# Nanobody substitutions against a Novosphingobium PilZ domain

The site on this PilZ domain-containing protein from Novosphingobium mixes acidic side chains, arginines and a tryptophan across a set of strands and loops. A binder has to cover the nonpolar surface while finding partners for charged groups that lose water in the process.

Target sequence, possibly a single domain of the protein: MNRPFLQRRSRRQPVSLAAQCRTANGLRDQGEISDITAEGCCLRVTGLFFRVGMRLVIRPQGLEGLTGIVRWVSGNCAGVEFDCPLYTPVVDHLVRLHATFTPEWRAVG

Starting nanobody: QVQLVESGGGLVQAGDSLRLSCAASGRTLFNYIIAWFRQAPGKEREFVAAINLRTGDTYYADSVRGRFTISKDNAKNTVNLRMNSLKSEDTAIYYCAALLPFGLDMYSEEKFYIYWGQGTQVTVSS

Co-folded model of the target and the binder:
């Protein structure tokens, strides 16, 4: 029943990327992008309550504002679909700069 | 915007096989999960199978595991559901849906799917 130790493949690369966000009503919050692709991101905030269908402007650290729409909410995370897909090399660069790996070894569980 | 169109439904006998297709148009769905849901008369819509188009990973409801196979056809830009050993309880309207995943394991939760097709009827007579 014990699985052999597996080398981690980078099929999923969580990130920690600071971002400001603003709703259409002008409400603002500081947040964190925890996952990003060309098509969208997972955004965590502490002060705003997101609703499906909300439009956001998201400004990741070091980038211009991205527009998108909240497509789902789960806990304090929102899945945001961008209006225009990002250029893939930009996404690859952001992921490389801000990756957060959790090594699966020895452990713990 | 994304549009999903199902095809391949019909009337078959128990034990037969049937192949559904989901054609996607609009934006590229490379990083999406595509799933099949079904709704039998008088019941809640339920998860059937899903495929992560980026990774190729597949997921199945227990009631169909071993009988149904979900796959992608990159040449035709479709997702297919091959249904073998059909039973009368497989009778339902089958819907194709798309989810934009971000590290969350929610393939079976219909509330997270953002694009939906109109459905195709599958009827299995005994």
């Amino acid at each position: 029943m014990n699985r052999p130790f597996l080398q981690r493949r980078s099929r999923r690369q969580p990130v920690s990327l600071a971002a400001q966000c603003r709703t259409a009503n002008g409400l603002r919050d500081q947040g964190e992008i925890s996952d990003i692709t060309a098509e969208g991101c997972c955004l965590r905030v502490t002060g705003l309550f997101f609703r499906v269908g909300m439009r956001l402007v998201i400004r990741p650290q070091g980038l211009e504002g991205l527009t998108g729409i909240v497509r789902w909410v789960s806990g304090n995370c929102a899945g945001v679909e961008f209006d225009c897909p990002l250029y893939t090399p930009v996404v690859d660069h952001l992921v490389r700069l801000h990756a957060t790996f959790t090594p699966e070894w020895r452990a713990v569980g | 915007q994304v549009q999903l169109v199902e095809s391949g439904g019909g009337l078959v006998q128990a034990g037969d096989s049937l192949r559904l297709s989901c054609a996607a148009s609009g934006r590229t769905l490379f990083n999406y999960i595509i799933a099949w849901f079904r709704q039998a008369p008088g019941k809640e819509r339920e998860f059937v199978a899903a495929i992560n188009l980026r990774t190729g990973d597949t997921y199945y409801a227990d009631s169909v595991r071993g009988r149904f196979t979900i796959s992608k056809d990159n040449a035709k830009n479709t997702v297919n559901l091959r249904m073998n050993s059909l039973k009368s309880e497989d009778t339902a309207i089958y819907y194709c849906a798309a989810l934009l995943p971000f590290g969350l394991d929610m393939y079976s939760e219909e509330k997270f799917y953002i694009y939906w097709g109109q459905g195709t009827q599958v009827t299995v007579s005994s």

All structures and all gains or losses in binding described here are computed estimates, not measurements. Numbering is sequential along each chain and follows no antibody scheme. Substitutions are always in the binder, and each trial is compared with the parent sequence, the best design up to that point.

At the start, binder R27 in CDR1 forms a salt bridge with target E81 and hydrogen bonds to the backbone of target F82 and D83.

## Trial 1: N31R/Y115N

Binder N31 in CDR1 hydrogen bonds to target E39, while Y115 in CDR3 hydrogen bonds to target R71 and E81. Think of N31R/Y115N as a large predicted downgrade to binding. No reliable pose emerges. Asparagine may be too short to replace the tyrosine, though either substitution could be responsible.

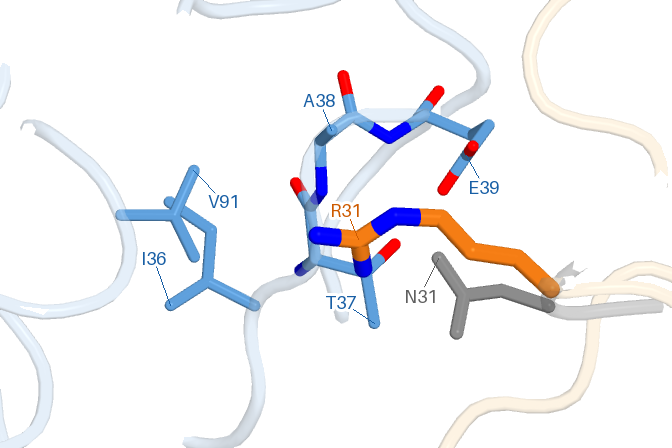
N31R near target T37 and E39, overlaid on the parent pose, with the old side chain gray, the new one orange and target residues blue. Each close-up shows one of several predicted models, with close polar atoms joined by dashes; a bond that most other predictions lack is treated as absent in the text.

## Trial 2: R54A/F102R

Binder R54 in CDR2 has no stable contact, while F102 in CDR3 lies against target D35, T37, G40, C41, C42 and W72. Under R54A/F102R, predicted binding to the target is worse. The complex is too uncertain to interpret, but a charge plausibly suits this partly nonpolar patch poorly, even with target D35 nearby.

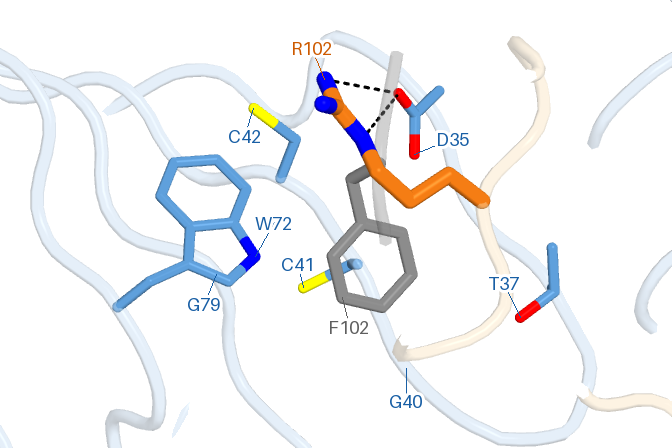
F102R with target D35, C41, C42 and W72.

## Trial 3: Y32H/F102D

Binder Y32 in CDR1 rests on target E39 and hydrogen bonds to E81, and F102 covers the patch around target C41. For the Y32H/F102D variant, the computed affinity declines sharply. The pose is unresolved. Histidine lacks the reach of tyrosine, and aspartate would bring a negative charge toward target D35, so both are suspect.

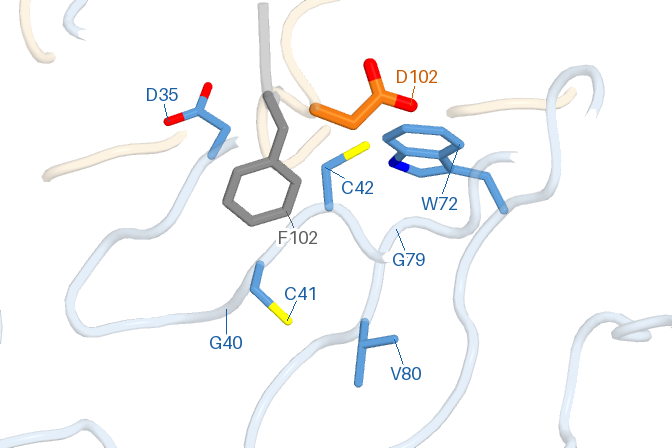
F102D overlaid on the parent pose, near target D35, C41, C42 and W72.

## Trial 4: Y32R/I114A

Binder Y32 touches target E39 and E81, and I114 in CDR3 leans on target R71. Think of Y32R/I114A as a major downgrade to modelled binding. No dependable pose results. Arginine looks complementary to the glutamates, but may be a poor substitute for a rigid ring with a well-placed hydroxyl.

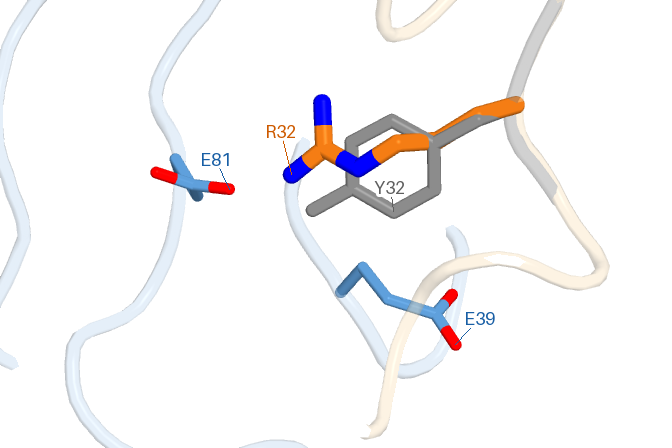
Y32R overlaid on the parent pose, beside target E39 and E81.

## Trial 5: R54E/Y115F

Binder R54 has no persistent partner, while Y115 hydrogen bonds to target R71 and E81. Under R54E/Y115F, binding is predicted to be much worse. The binder cannot be placed with confidence. Phenylalanine keeps the ring but lacks the hydroxyl, which suggests that those hydrogen bonds matter, although the charge reversal at position 54 may contribute.

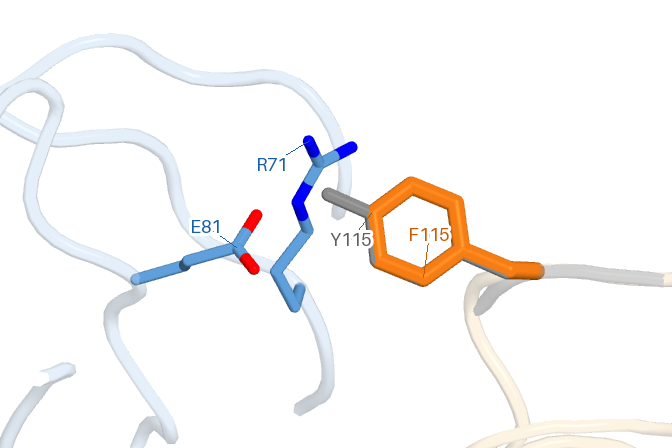
Y115F overlaid on the parent pose, beside target R71 and E81.

## Trial 6: T55S/I114A

Binder T55 in CDR2 makes no lasting contact, and I114 rests on target R71. For the T55S/I114A variant, the predicted affinity improves, and it becomes the parent sequence. A114 still touches target R71 and S55 has no stable partner, so the contacts do not explain the gain. Since I114A is tolerated here, Y32R is the likelier cause of the loss in trial 4.

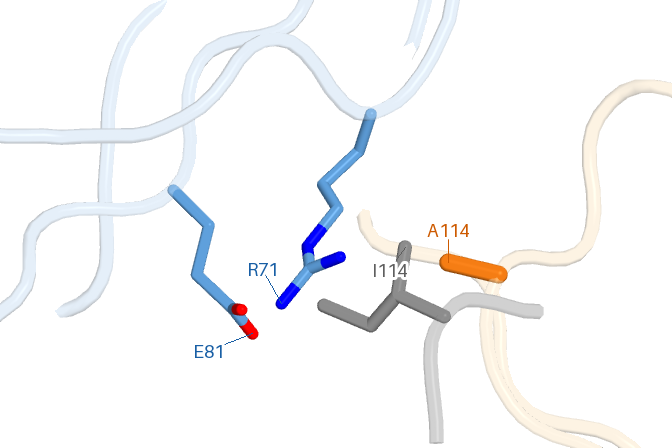
I114A with target R71 and E81.

## Trial 7: Y32R/F102W

Binder Y32 hydrogen bonds to target E81, and F102 covers its patch, which now includes target I36. Think of Y32R/F102W as a steep downgrade to predicted binding. No trustworthy pose is found. Tryptophan could be too bulky, but Y32R is already suspect and may account for the loss alone.

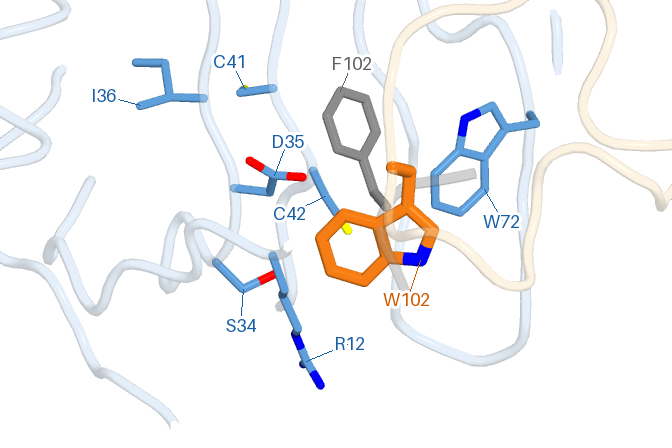
F102W with target D35, I36, C41, C42 and W72.

## Trial 8: P101N/F102I

In CDR3, binder P101 grazes target W72, and F102 lies across the adjoining patch. Under P101N/F102I, modelled binding is better, and both substitutions enter the parent sequence.

The pose shifts. N101 has no stable contact, I102 sits against target D35, I36, C41, C42 and W72, and binder L100 now reaches target G79 and V80. Position 102 evidently does not need a ring. A smaller hydrophobe, a backbone freed of proline, or both may help the loop settle.

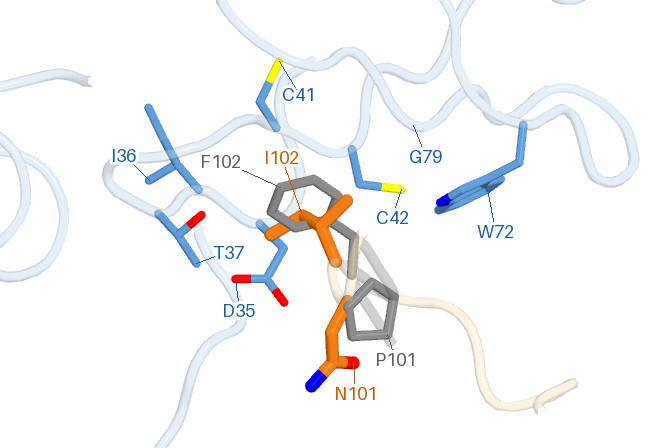
F102I and P101N with target D35, I36, C41, C42 and W72.

## Trial 9: F112R/Y115R

Binder F112 in CDR3 rests on target W72, and Y115 links target R71 and E81. For the F112R/Y115R variant, the expected affinity falls steeply.

R112 only brushes target R71, V73 and S74, and binder L100 loses target G79 and V80. R115 forms a salt bridge with target E81 but sits close to the like charge of R71. Repulsion and lost aromatic packing probably outweigh the new ion pair.

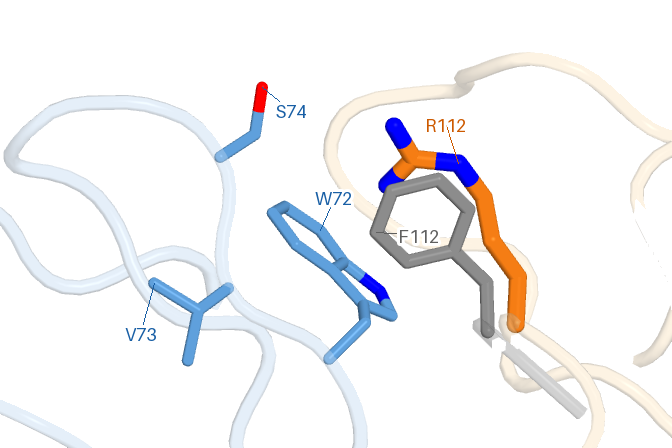
F112R with target W72, V73 and S74.

## Trial 10: L100P/F112M

Binder L100 in CDR3 touches target E39, G79, V80 and E81, and its backbone hydrogen bonds to W72. Binder F112 also meets that tryptophan. Think of L100P/F112M as a large computed downgrade to binding. The pose is undetermined. Proline restricts the backbone and removes its NH, while methionine gives up a flat ring, and either could disturb the fit.

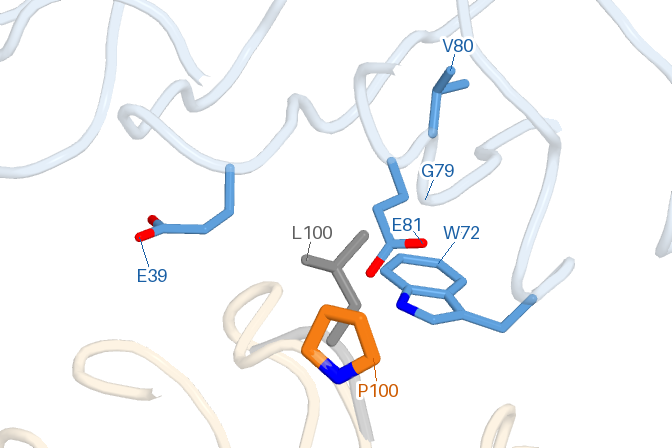
L100P overlaid on the parent pose, near target E39, W72, V80 and E81.

## Trial 11: Y32R/N52D

Binder Y32 contacts target E39 and E81, while N52 in CDR2 has no regular partner. Under Y32R/N52D, predicted binding is far worse.

R32 forms a salt bridge with target E81, and D52 barely reaches target R8. Binder R54 pairs with target D35, but binder R27 loses its hydrogen bond to the backbone of target D83. The added salt bridges apparently cannot make up for the tyrosine's fit.

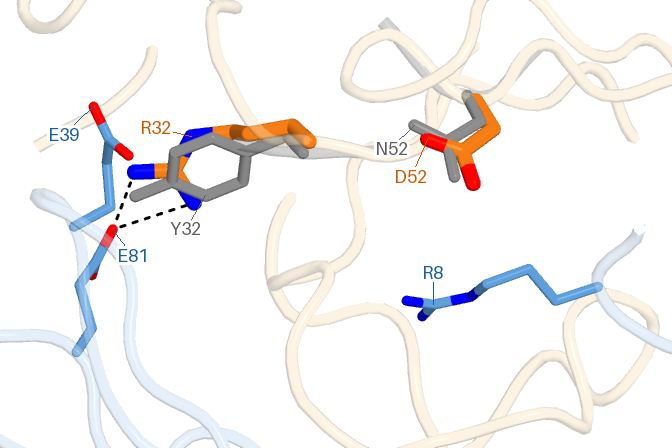
Y32R and N52D with target R8, E39 and E81, the parent binder overlaid on the new pose.

## Trial 12: Y32R/L104P

Binder Y32 sits against target E39 and E81, and L104 in CDR3 rests on target W72. For the Y32R/L104P variant, the modelled affinity drops heavily. The binder adopts a different pose, with R32 paired to target E64 and P104 making no stable contact. Every replacement of Y32 so far accompanies a large loss, suggesting that the tyrosine helps position the binder.

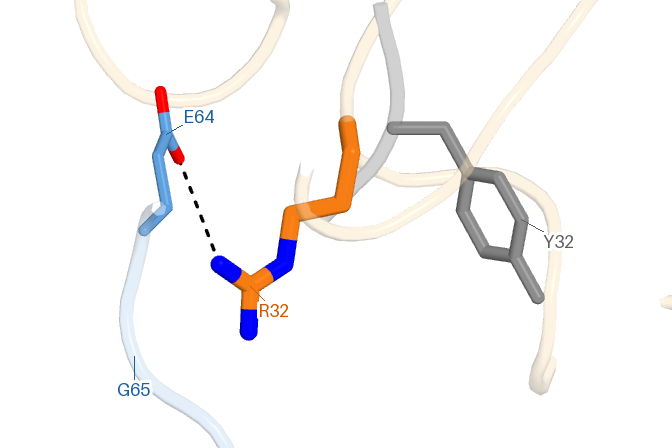
Y32R with target E64 and G65, the parent binder overlaid on the new pose.

## Trial 13: I34L/L104P

Binder I34 in CDR1 has no stable target contact, and L104 lies against target W72. Think of I34L/L104P as a predicted upgrade to binding, carried forward in the parent sequence.

L34 stays out of contact and P104 only skims target W72. The pose shifts, bringing binder M106 onto that tryptophan and letting the backbone of binder N101 hydrogen bond to target R12, although binder R54 also approaches this like charge. Proline may favor a useful loop shape, but its effect cannot be separated from that of I34L. The result further implicates Y32R in trial 12.

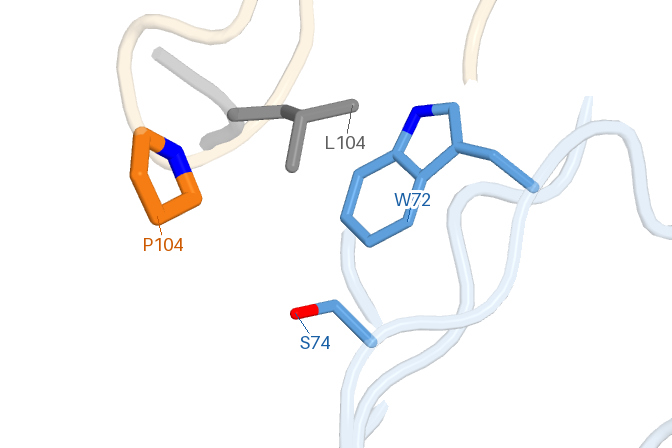
L104P with target W72 and S74.

## Trial 14: I102L/Y115K

Binder I102 covers target D35, I36, T37, G40, C41, C42 and W72, while Y115 hydrogen bonds to target R71 and E81. Under I102L/Y115K, computed binding is much worse.

L102 loses target T37, C42 and W72. K115 forms a salt bridge with target E81 but lies near R71, repeating the conflict in trial 9. That repulsion is a plausible cause, and leucine's different branching may add to it.

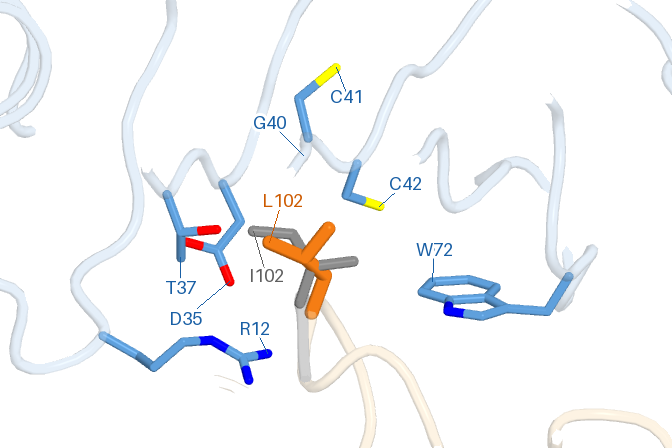
I102L with target D35, G40, C41, C42 and W72.

## Trial 15: L99R/I102V

Binder L99 in CDR3 lightly touches target W72, and I102 covers the patch around target C41. For the L99R/I102V variant, the predicted affinity improves, making it the parent sequence.

R99 has no stable contact, and V102 keeps target D35, I36, C41 and C42. Binder N101 and the backbone of binder G103 gain hydrogen bonds to target R12, while binder R54 is no longer close to it. Binder L100 trades target G79 and V80 for R71. The smaller valine may let the loop approach target R12 more favorably, though L99R could also reshape it.

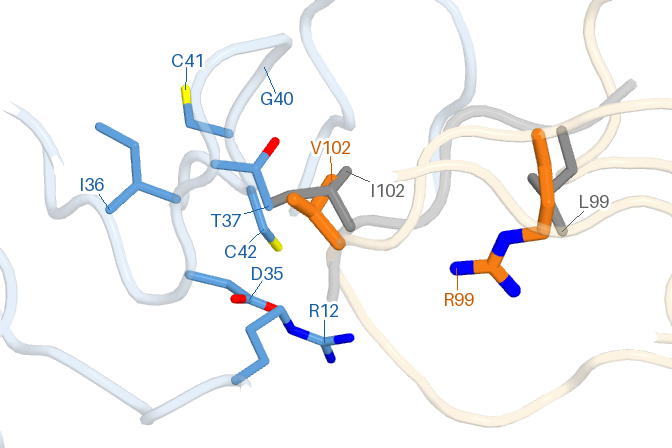
I102V and L99R with target R12, D35, I36, C41 and C42.

## Trial 16: L100T/F112L

Binder L100 rests on target E39, R71 and E81, and F112 on target W72 and S74. Think of L100T/F112L as a substantial downgrade to expected binding. The pose shifts, leaving T100 on target E81 alone and L112 on target W72 alone. Both smaller side chains cover less of the target, which probably explains the loss.

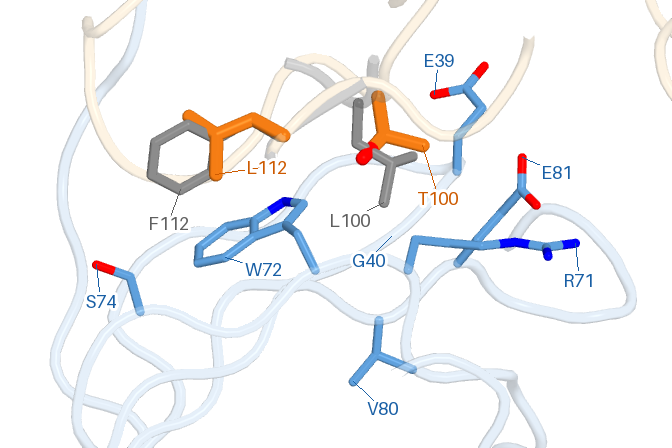
L100T and F112L with target E39, R71, W72, S74 and E81.

## The final design

The best design comes from trial 15 and carries I34L/T55S/L99R/P101N/F102V/L104P/I114A. It is predicted to bind far better than the starting nanobody, with a confidently modelled interface.

Final sequence: QVQLVESGGGLVQAGDSLRLSCAASGRTLFNYILAWFRQAPGKEREFVAAINLRSGDTYYADSVRGRFTISKDNAKNTVNLRMNSLKSEDTAIYYCAARLNVGPDMYSEEKFYAYWGQGTQVTVSS

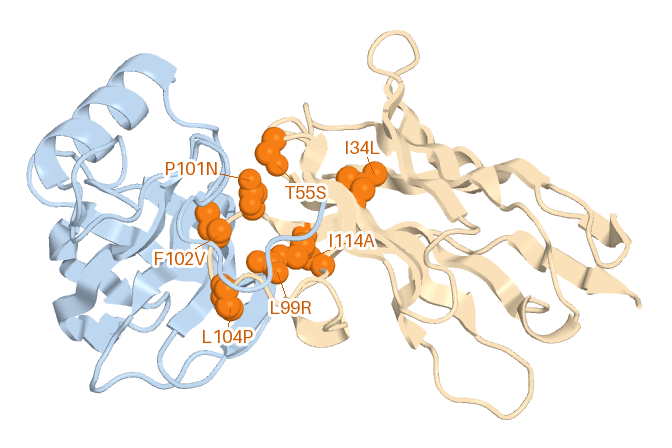
The final complex, with the target pale blue, the binder pale orange and side chains that differ from the start as orange spheres.

## What this target wants from a binder

The predictions favor keeping binder R27, N31, Y32 and Y115 around target E39, R71 and E81. Tyrosine appears especially suited to positions 32 and 115, where it combines packing with an uncharged hydrogen bonding group. Leucine at binder position 100 and phenylalanine at 112 supply nonpolar cover, the latter on target W72.

At binder position 102, a compact, beta-branched hydrophobe, valine or isoleucine, is favored against target D35, I36, C41 and C42. Around it, binder N101 and the G103 backbone hydrogen bond to target R12, G103 also bonds to target D35, and binder P104 rests on target W72. Alanine suffices at binder position 114.

The predictions argue against charges at binder position 102, smaller side chains at 100 and 112, and replacing either tyrosine with a cation to reach target E81. Because substitutions come in pairs throughout, these preferences are inferences, strongest where the same pattern recurs with different partners.